Changing an antibody Fv against a DUF3263 domain-containing protein

The target was a DUF3263 domain-containing protein from Actinomycetota, or possibly one domain of it: MQTKTTAVPALEQVVRWRREQLEGSGFAPALATRVAGNTDYDLHALVELVERGCPPEFAVRILAPVEEKSAA

The starting binder was an antibody Fv, a pair of heavy and light variable domains: VH: EVQLVQSGAEVKKPGSSVKVSCKASGYTFTDYIMHWVRQAPGQGLEWIGYIDPEFDSTKYAQKFQGRVTLTSDKSTSTAYMELSSLRSEDTAVYYCARASEQSLAMDVWGQGTTVTVSS VL: DIQMTQSPSSLSASVGDRVTITCRASEHISDYLSWYQQKPGKVPKLLIYNADELEEGVPSRFSGSGSGTDFTLTISSLQPEDVATYYCQHLGTGGMTFGQGTRLEIK

The site on the target comprised the helix residues A30, L31, R34, L49, R52, E57, F58, R61, I62 and K69, and the loop residues G53, C54, P55 and A72. All structures and binding effects described here were predicted by computer, and none was measured at the bench.

Antibody residues are marked heavy or light and numbered sequentially along each chain, not by an antibody numbering scheme. Each round made substitutions in the template, the best design up to that point, and was judged against it. The first template was the starting Fv, which could not be placed reliably on the target.

Round 1 made heavy T30->W/Y50->Q, in CDR-H1 and CDR-H2, and predicted binding was reduced. A small polar residue became a bulky aromatic one, while an aromatic ring gave way to a flexible amide. Neither design had a dependable pose, and the loss could not be assigned to either substitution.

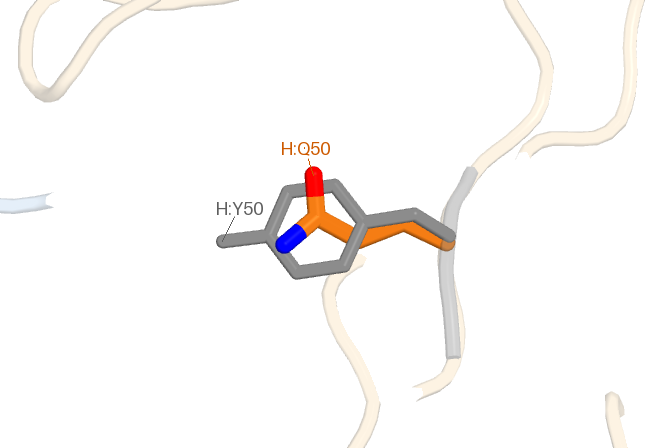
Heavy Y50->Q is shown with the old binder laid onto the new pose, the old side chain gray and the new one orange; target residues, blue in other close-ups, were too distant to draw. Throughout, dashed lines are the polar contacts of just the one model drawn; a bond that most other predictions lack is treated as absent in the text.

Round 2 tried light D31->N in CDR-L1, and predicted binding was essentially unchanged. Asparagine kept the shape of aspartate without its negative charge. With the placement still uncertain, this said little about whether the charge could be useful, and the aspartate stayed.

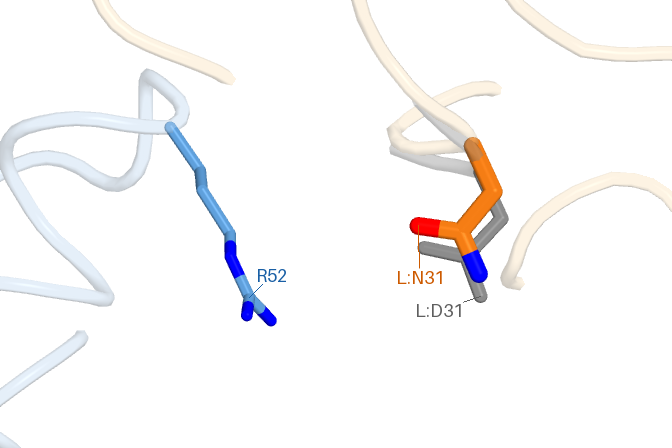
Light D31->N is shown with target R52.

In round 3, heavy D31->E/light T93->Y came out behind in the prediction. The pair lengthened an acidic side chain in CDR-H1 and put a large ring in CDR-L3. There were no trustworthy contacts to explain the result.

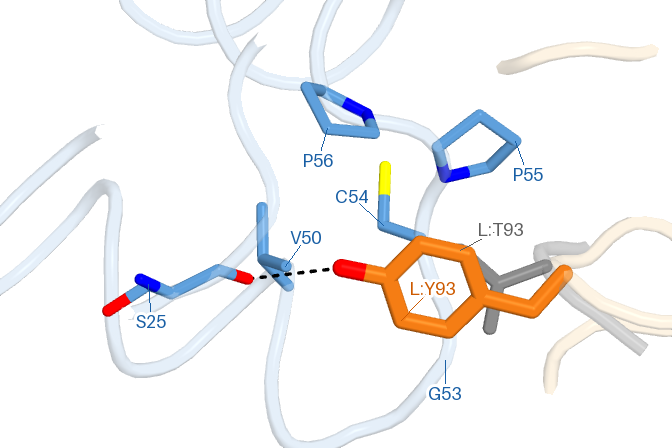
Light T93->Y is shown with target S25, V50, G53, C54, P55 and P56.

Round 4 tested heavy Y50->V alone, which was predicted to impair binding. The pose remained unresolved, but this time the loss belonged to one position. It suggested that the tyrosine's ring, reach or hydroxyl supplied something a short, branched side chain could not.

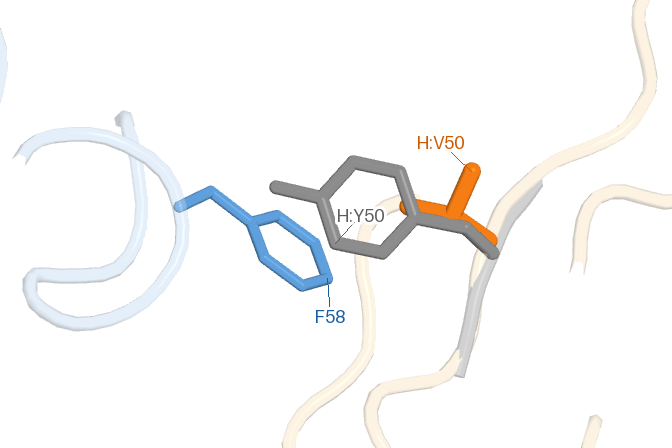
Heavy Y50->V is shown with target F58, the old binder laid onto the new pose.

With light G92->F in round 5, predicted affinity decreased. Glycine takes little room and permits unusual backbone angles, so phenylalanine may have crowded or reshaped CDR-L3. No reliable pose was available to check that idea.

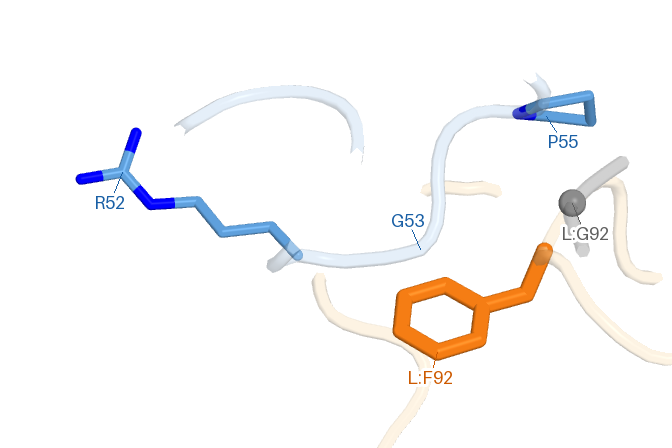
Light G92->F is shown with target R52, G53 and P55.

Round 6 made heavy E101->I in CDR-H3, and predicted binding was improved. The Fv now took up a credible position on the target, although the isoleucine only grazed target R61 and I62. Such slight contact did not explain the gain. Removing a charge that was costly to bury, or altering the loop's preferred shape, may have mattered more. This variant became the template.

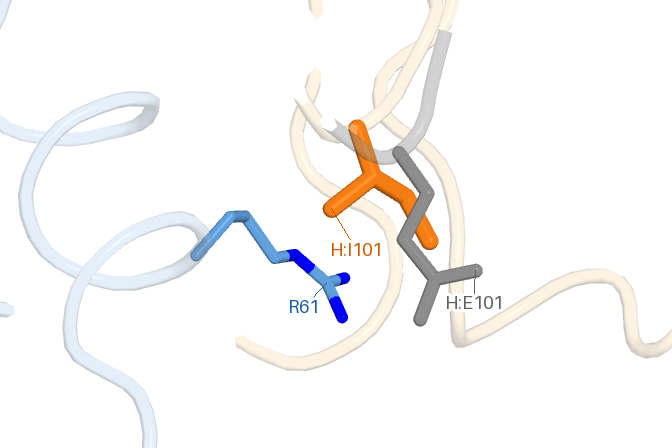
Heavy E101->I is shown with target R61.

In round 7, heavy Q102->Y left predicted binding about the same. The glutamine in CDR-H3 had made no lasting contact, whereas the tyrosine rested against target I62. An added hydrophobic contact was evidently not enough in itself, and the template was kept.

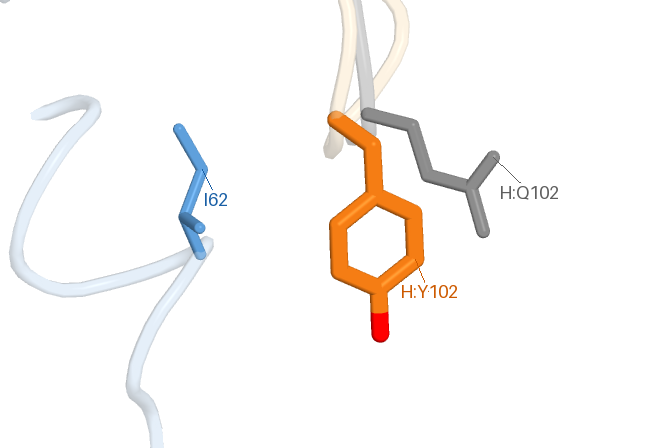
Heavy Q102->Y is shown with target I62.

Round 8 introduced heavy D52->Y in CDR-H2, and the variant was predicted to bind worse. The aspartate had formed a salt bridge with target R61. With a large, neutral tyrosine there, the Fv no longer had a well-defined position, which suggested that the charge pair helped anchor it.

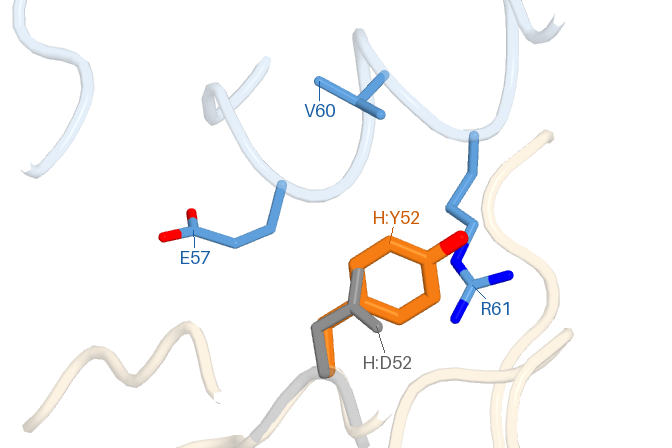
Heavy D52->Y is shown with target E57, V60 and R61, the variant laid onto the earlier design's pose.

Round 9 combined heavy D52->H/light Y32->F, and predicted affinity decreased sharply. In the template, heavy D52 had paired with target R61, and light Y32 in CDR-L1 had lain against target C54. The variant lacked both the negative charge and the tyrosine hydroxyl, and its pose was unreliable. Losing the salt bridge was a plausible cause, given round 8, but the two effects could not be separated.

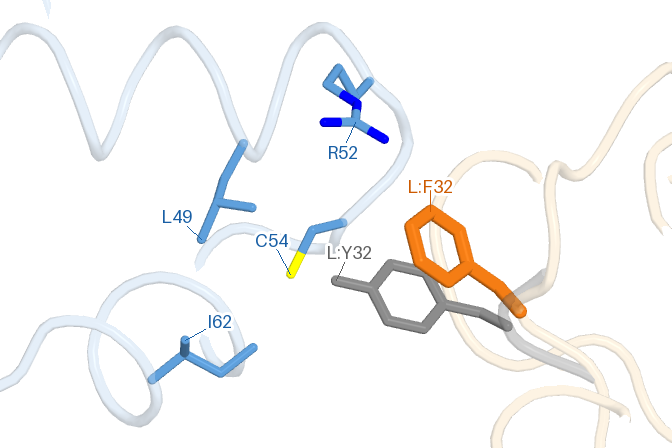
Light Y32->F is shown with target L49, R52, C54 and I62, the variant laid onto the earlier design's pose.

Heavy L104->F, in round 10, came out about level in the prediction. The leucine in CDR-H3 had touched target P55 and F58, and phenylalanine reached C54 and I62 as well. Meanwhile, heavy H35 lost its contact with target F58. The larger ring may simply have traded one contact for others, and it was not adopted.

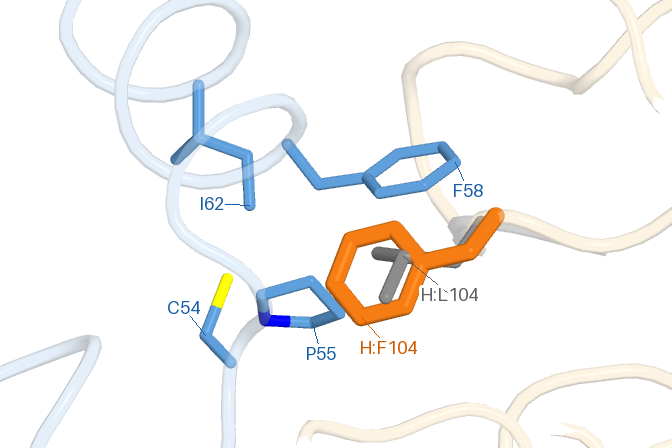
Heavy L104->F is shown with target C54, P55, F58 and I62.

Round 11 made heavy F55->R in CDR-H2, and predicted binding was greatly reduced. The phenylalanine had nestled against target L31, R34 and V60, while the variant could not be placed with confidence. Arginine probably suited this patch poorly on two counts: it covered nonpolar surface less well, and it brought a positive charge near target R34.

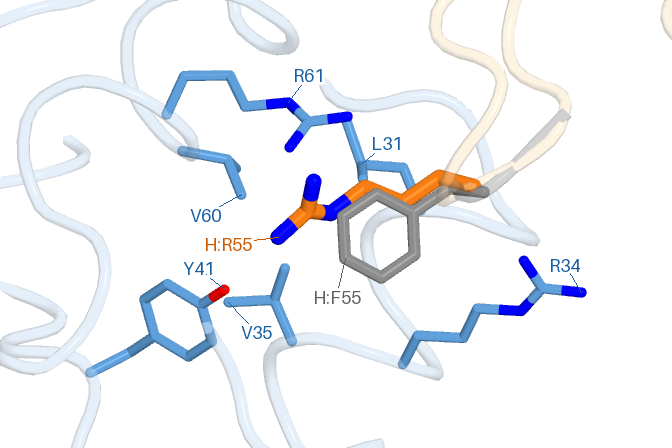
Heavy F55->R is shown with target L31, R34, V35, Y41, V60 and R61, the variant laid onto the earlier design's pose.

In round 12, light Y32->H was predicted to impair binding. Tyrosine had packed against target C54, and with histidine the pose became uncertain. The smaller, more polar ring may have been a poor cover for this part of the target loop.

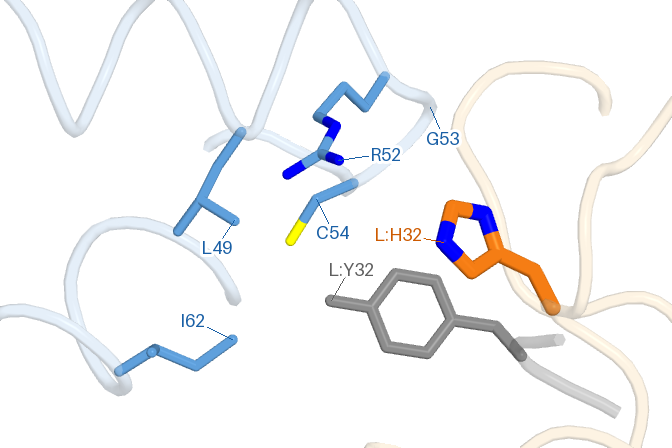
Light Y32->H is shown with target L49, R52, G53, C54 and I62.

Round 13 tried light G92->N, with no clear change in predicted affinity. Glycine had only brushed target G53 and P55, whereas asparagine sat against G53. Light L91 gained contacts with target P55 and F58, but light T93 lost P55 and light M96 lost F58, so the changes apparently cancelled. Glycine stayed, though it seemed not to be essential. Bulk may have been the problem with phenylalanine in round 5, albeit on a different template.

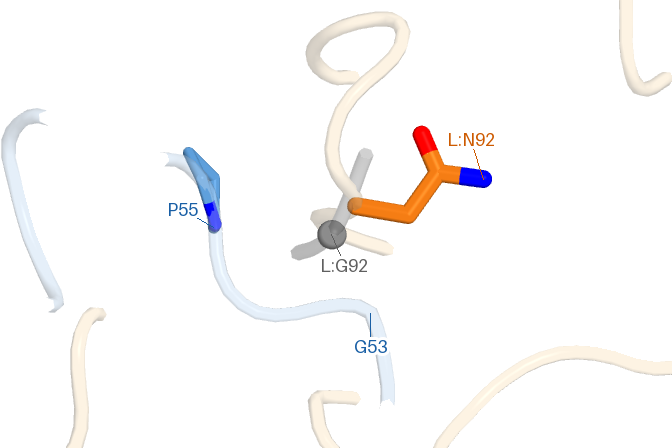
Light G92->N is shown with target G53 and P55.

After heavy I101->V in round 14, predicted binding was effectively unchanged. Valine skimmed target R61 and I62 just as isoleucine had. This fitted the idea that replacing glutamate with a nonpolar, branched residue mattered more than that residue's exact length. The template kept its isoleucine.

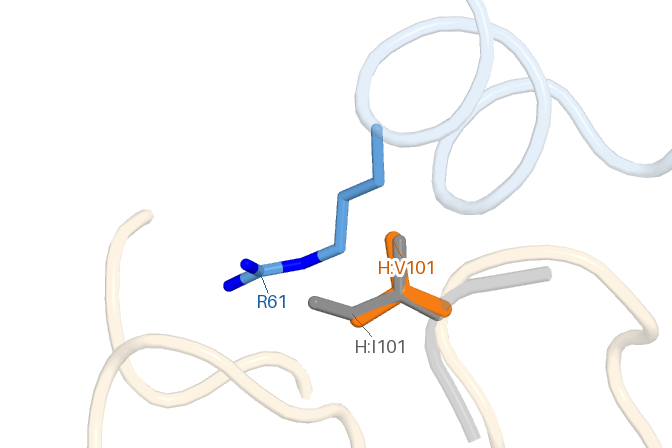
Heavy I101->V is shown with target R61.

Round 15 made heavy I33->L in CDR-H1, which came out behind in the prediction. Isoleucine had fitted against target E57, F58 and R61, and the leucine variant had no convincing pose. The two residues share a size and differ in where they branch, so this position probably depended on shape as well as hydrophobicity.

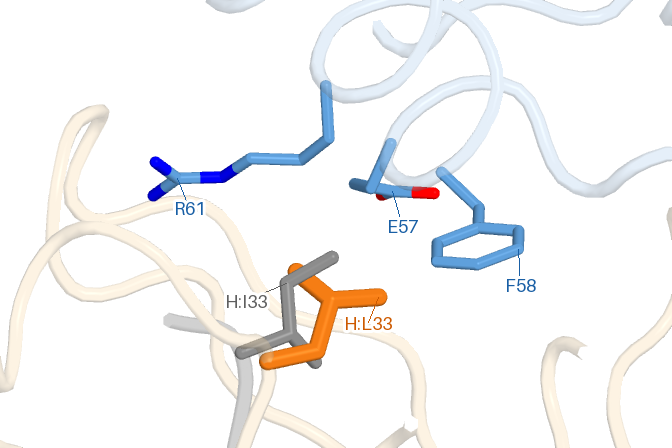
Heavy I33->L is shown with target E57, F58 and R61.

Round 16 paired heavy Q102->Y/L104->P, and predicted affinity increased. The tyrosine lightly touched target I62, where glutamine had had no steady partner. The proline kept leucine's contact with target F58 but not the one with P55. Elsewhere, new packing appeared between heavy E54 and target R34, heavy F55 and target A30, and heavy I101 and target K69.

The tyrosine alone had made little difference in round 7, so the proline appeared to be needed, whether by itself or in cooperation with the tyrosine. Proline restricts the backbone and may have held CDR-H3 in a shape that seated the heavy chain better. Both substitutions entered the template.

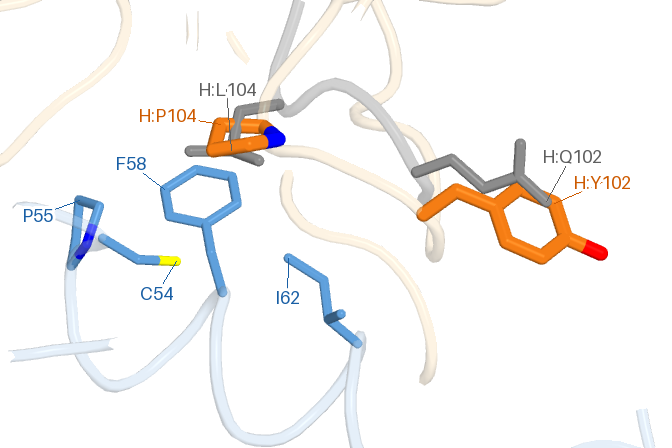
Heavy Q102->Y/L104->P is shown with target C54, P55, F58 and I62.

In round 17, light T93->V was predicted to improve binding. Valine has nearly the shape of threonine, with a methyl in place of the hydroxyl. It preserved the backbone-to-backbone hydrogen bond with target G53 and the contact with P55, and it added packing against G53.

CDR-L1 also engaged more fully. Light S30 gained a hydrogen bond to target R52, light D31 formed a salt bridge with the same arginine, and light Y32 hydrogen-bonded to the backbone of target L49. Packing was lost between heavy H35 and target F58, and between heavy E54 and target R34. A compact, nonpolar side chain may have let the light chain settle more closely around the target loop. The much larger tyrosine had been tried here only alongside another substitution, in round 3. The valine was kept.

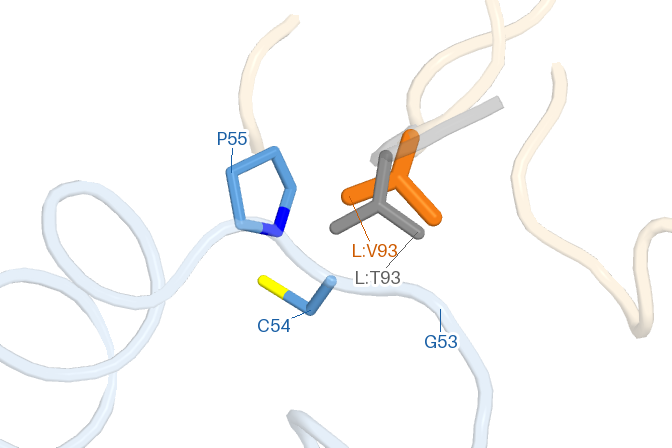
Light T93->V is shown with target G53, C54 and P55.

The best design overall carried heavy E101->I/Q102->Y/L104->P and light T93->V. It was predicted to bind far better than the starting Fv, although confidence in its modelled interface was only moderate.

Its sequence was: VH: EVQLVQSGAEVKKPGSSVKVSCKASGYTFTDYIMHWVRQAPGQGLEWIGYIDPEFDSTKYAQKFQGRVTLTSDKSTSTAYMELSSLRSEDTAVYYCARASIYSPAMDVWGQGTTVTVSS VL: DIQMTQSPSSLSASVGDRVTITCRASEHISDYLSWYQQKPGKVPKLLIYNADELEEGVPSRFSGSGSGTDFTLTISSLQPEDVATYYCQHLGVGGMTFGQGTRLEIK

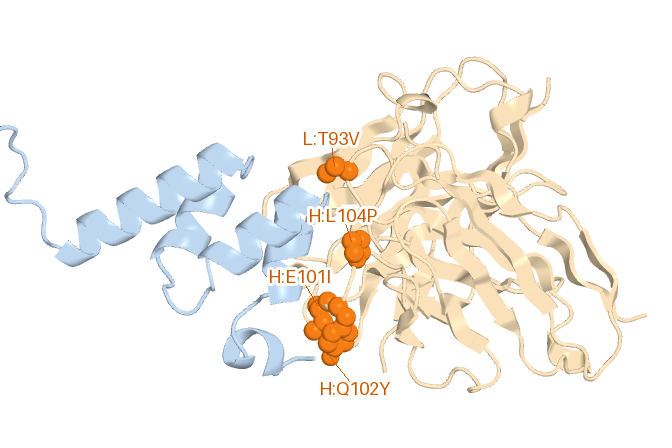
The whole final complex is shown with the target pale blue, the binder pale orange and the side chains that differ from the start as orange spheres.

Taken together, the predictions favored a binder that covered target P55 and F58 with nonpolar side chains. Heavy I33, A99 and P104 and light M96 gathered around F58, joined by heavy Y50, which also hydrogen-bonded to target E57. Light V93 lay against target G53 and P55. In CDR-H3, the preferred residues were isoleucine or valine at heavy 101 and proline at heavy 104, the latter tested only with tyrosine at heavy 102.

Around that center, the favored design met the target's arginines with acids: heavy D52 with R61, heavy E54 with R34 and R61, and light D31 with R52, though that last charge had made little difference in the starting Fv. The backbones of heavy T30 and D31 also held target R61. Aromatic rings were preferred on the flanks, with heavy F55 on target A30 and L31, and light Y32 on target L49, R52, G53 and C54.

The predictions argued against replacing the acid at heavy 52 with a ring, putting arginine at heavy 55 or leaving glutamate at heavy 101. They also disfavored smaller replacements for heavy Y50 and light Y32, a bulky ring at light 92, and even the shift in branching from isoleucine to leucine at heavy 33.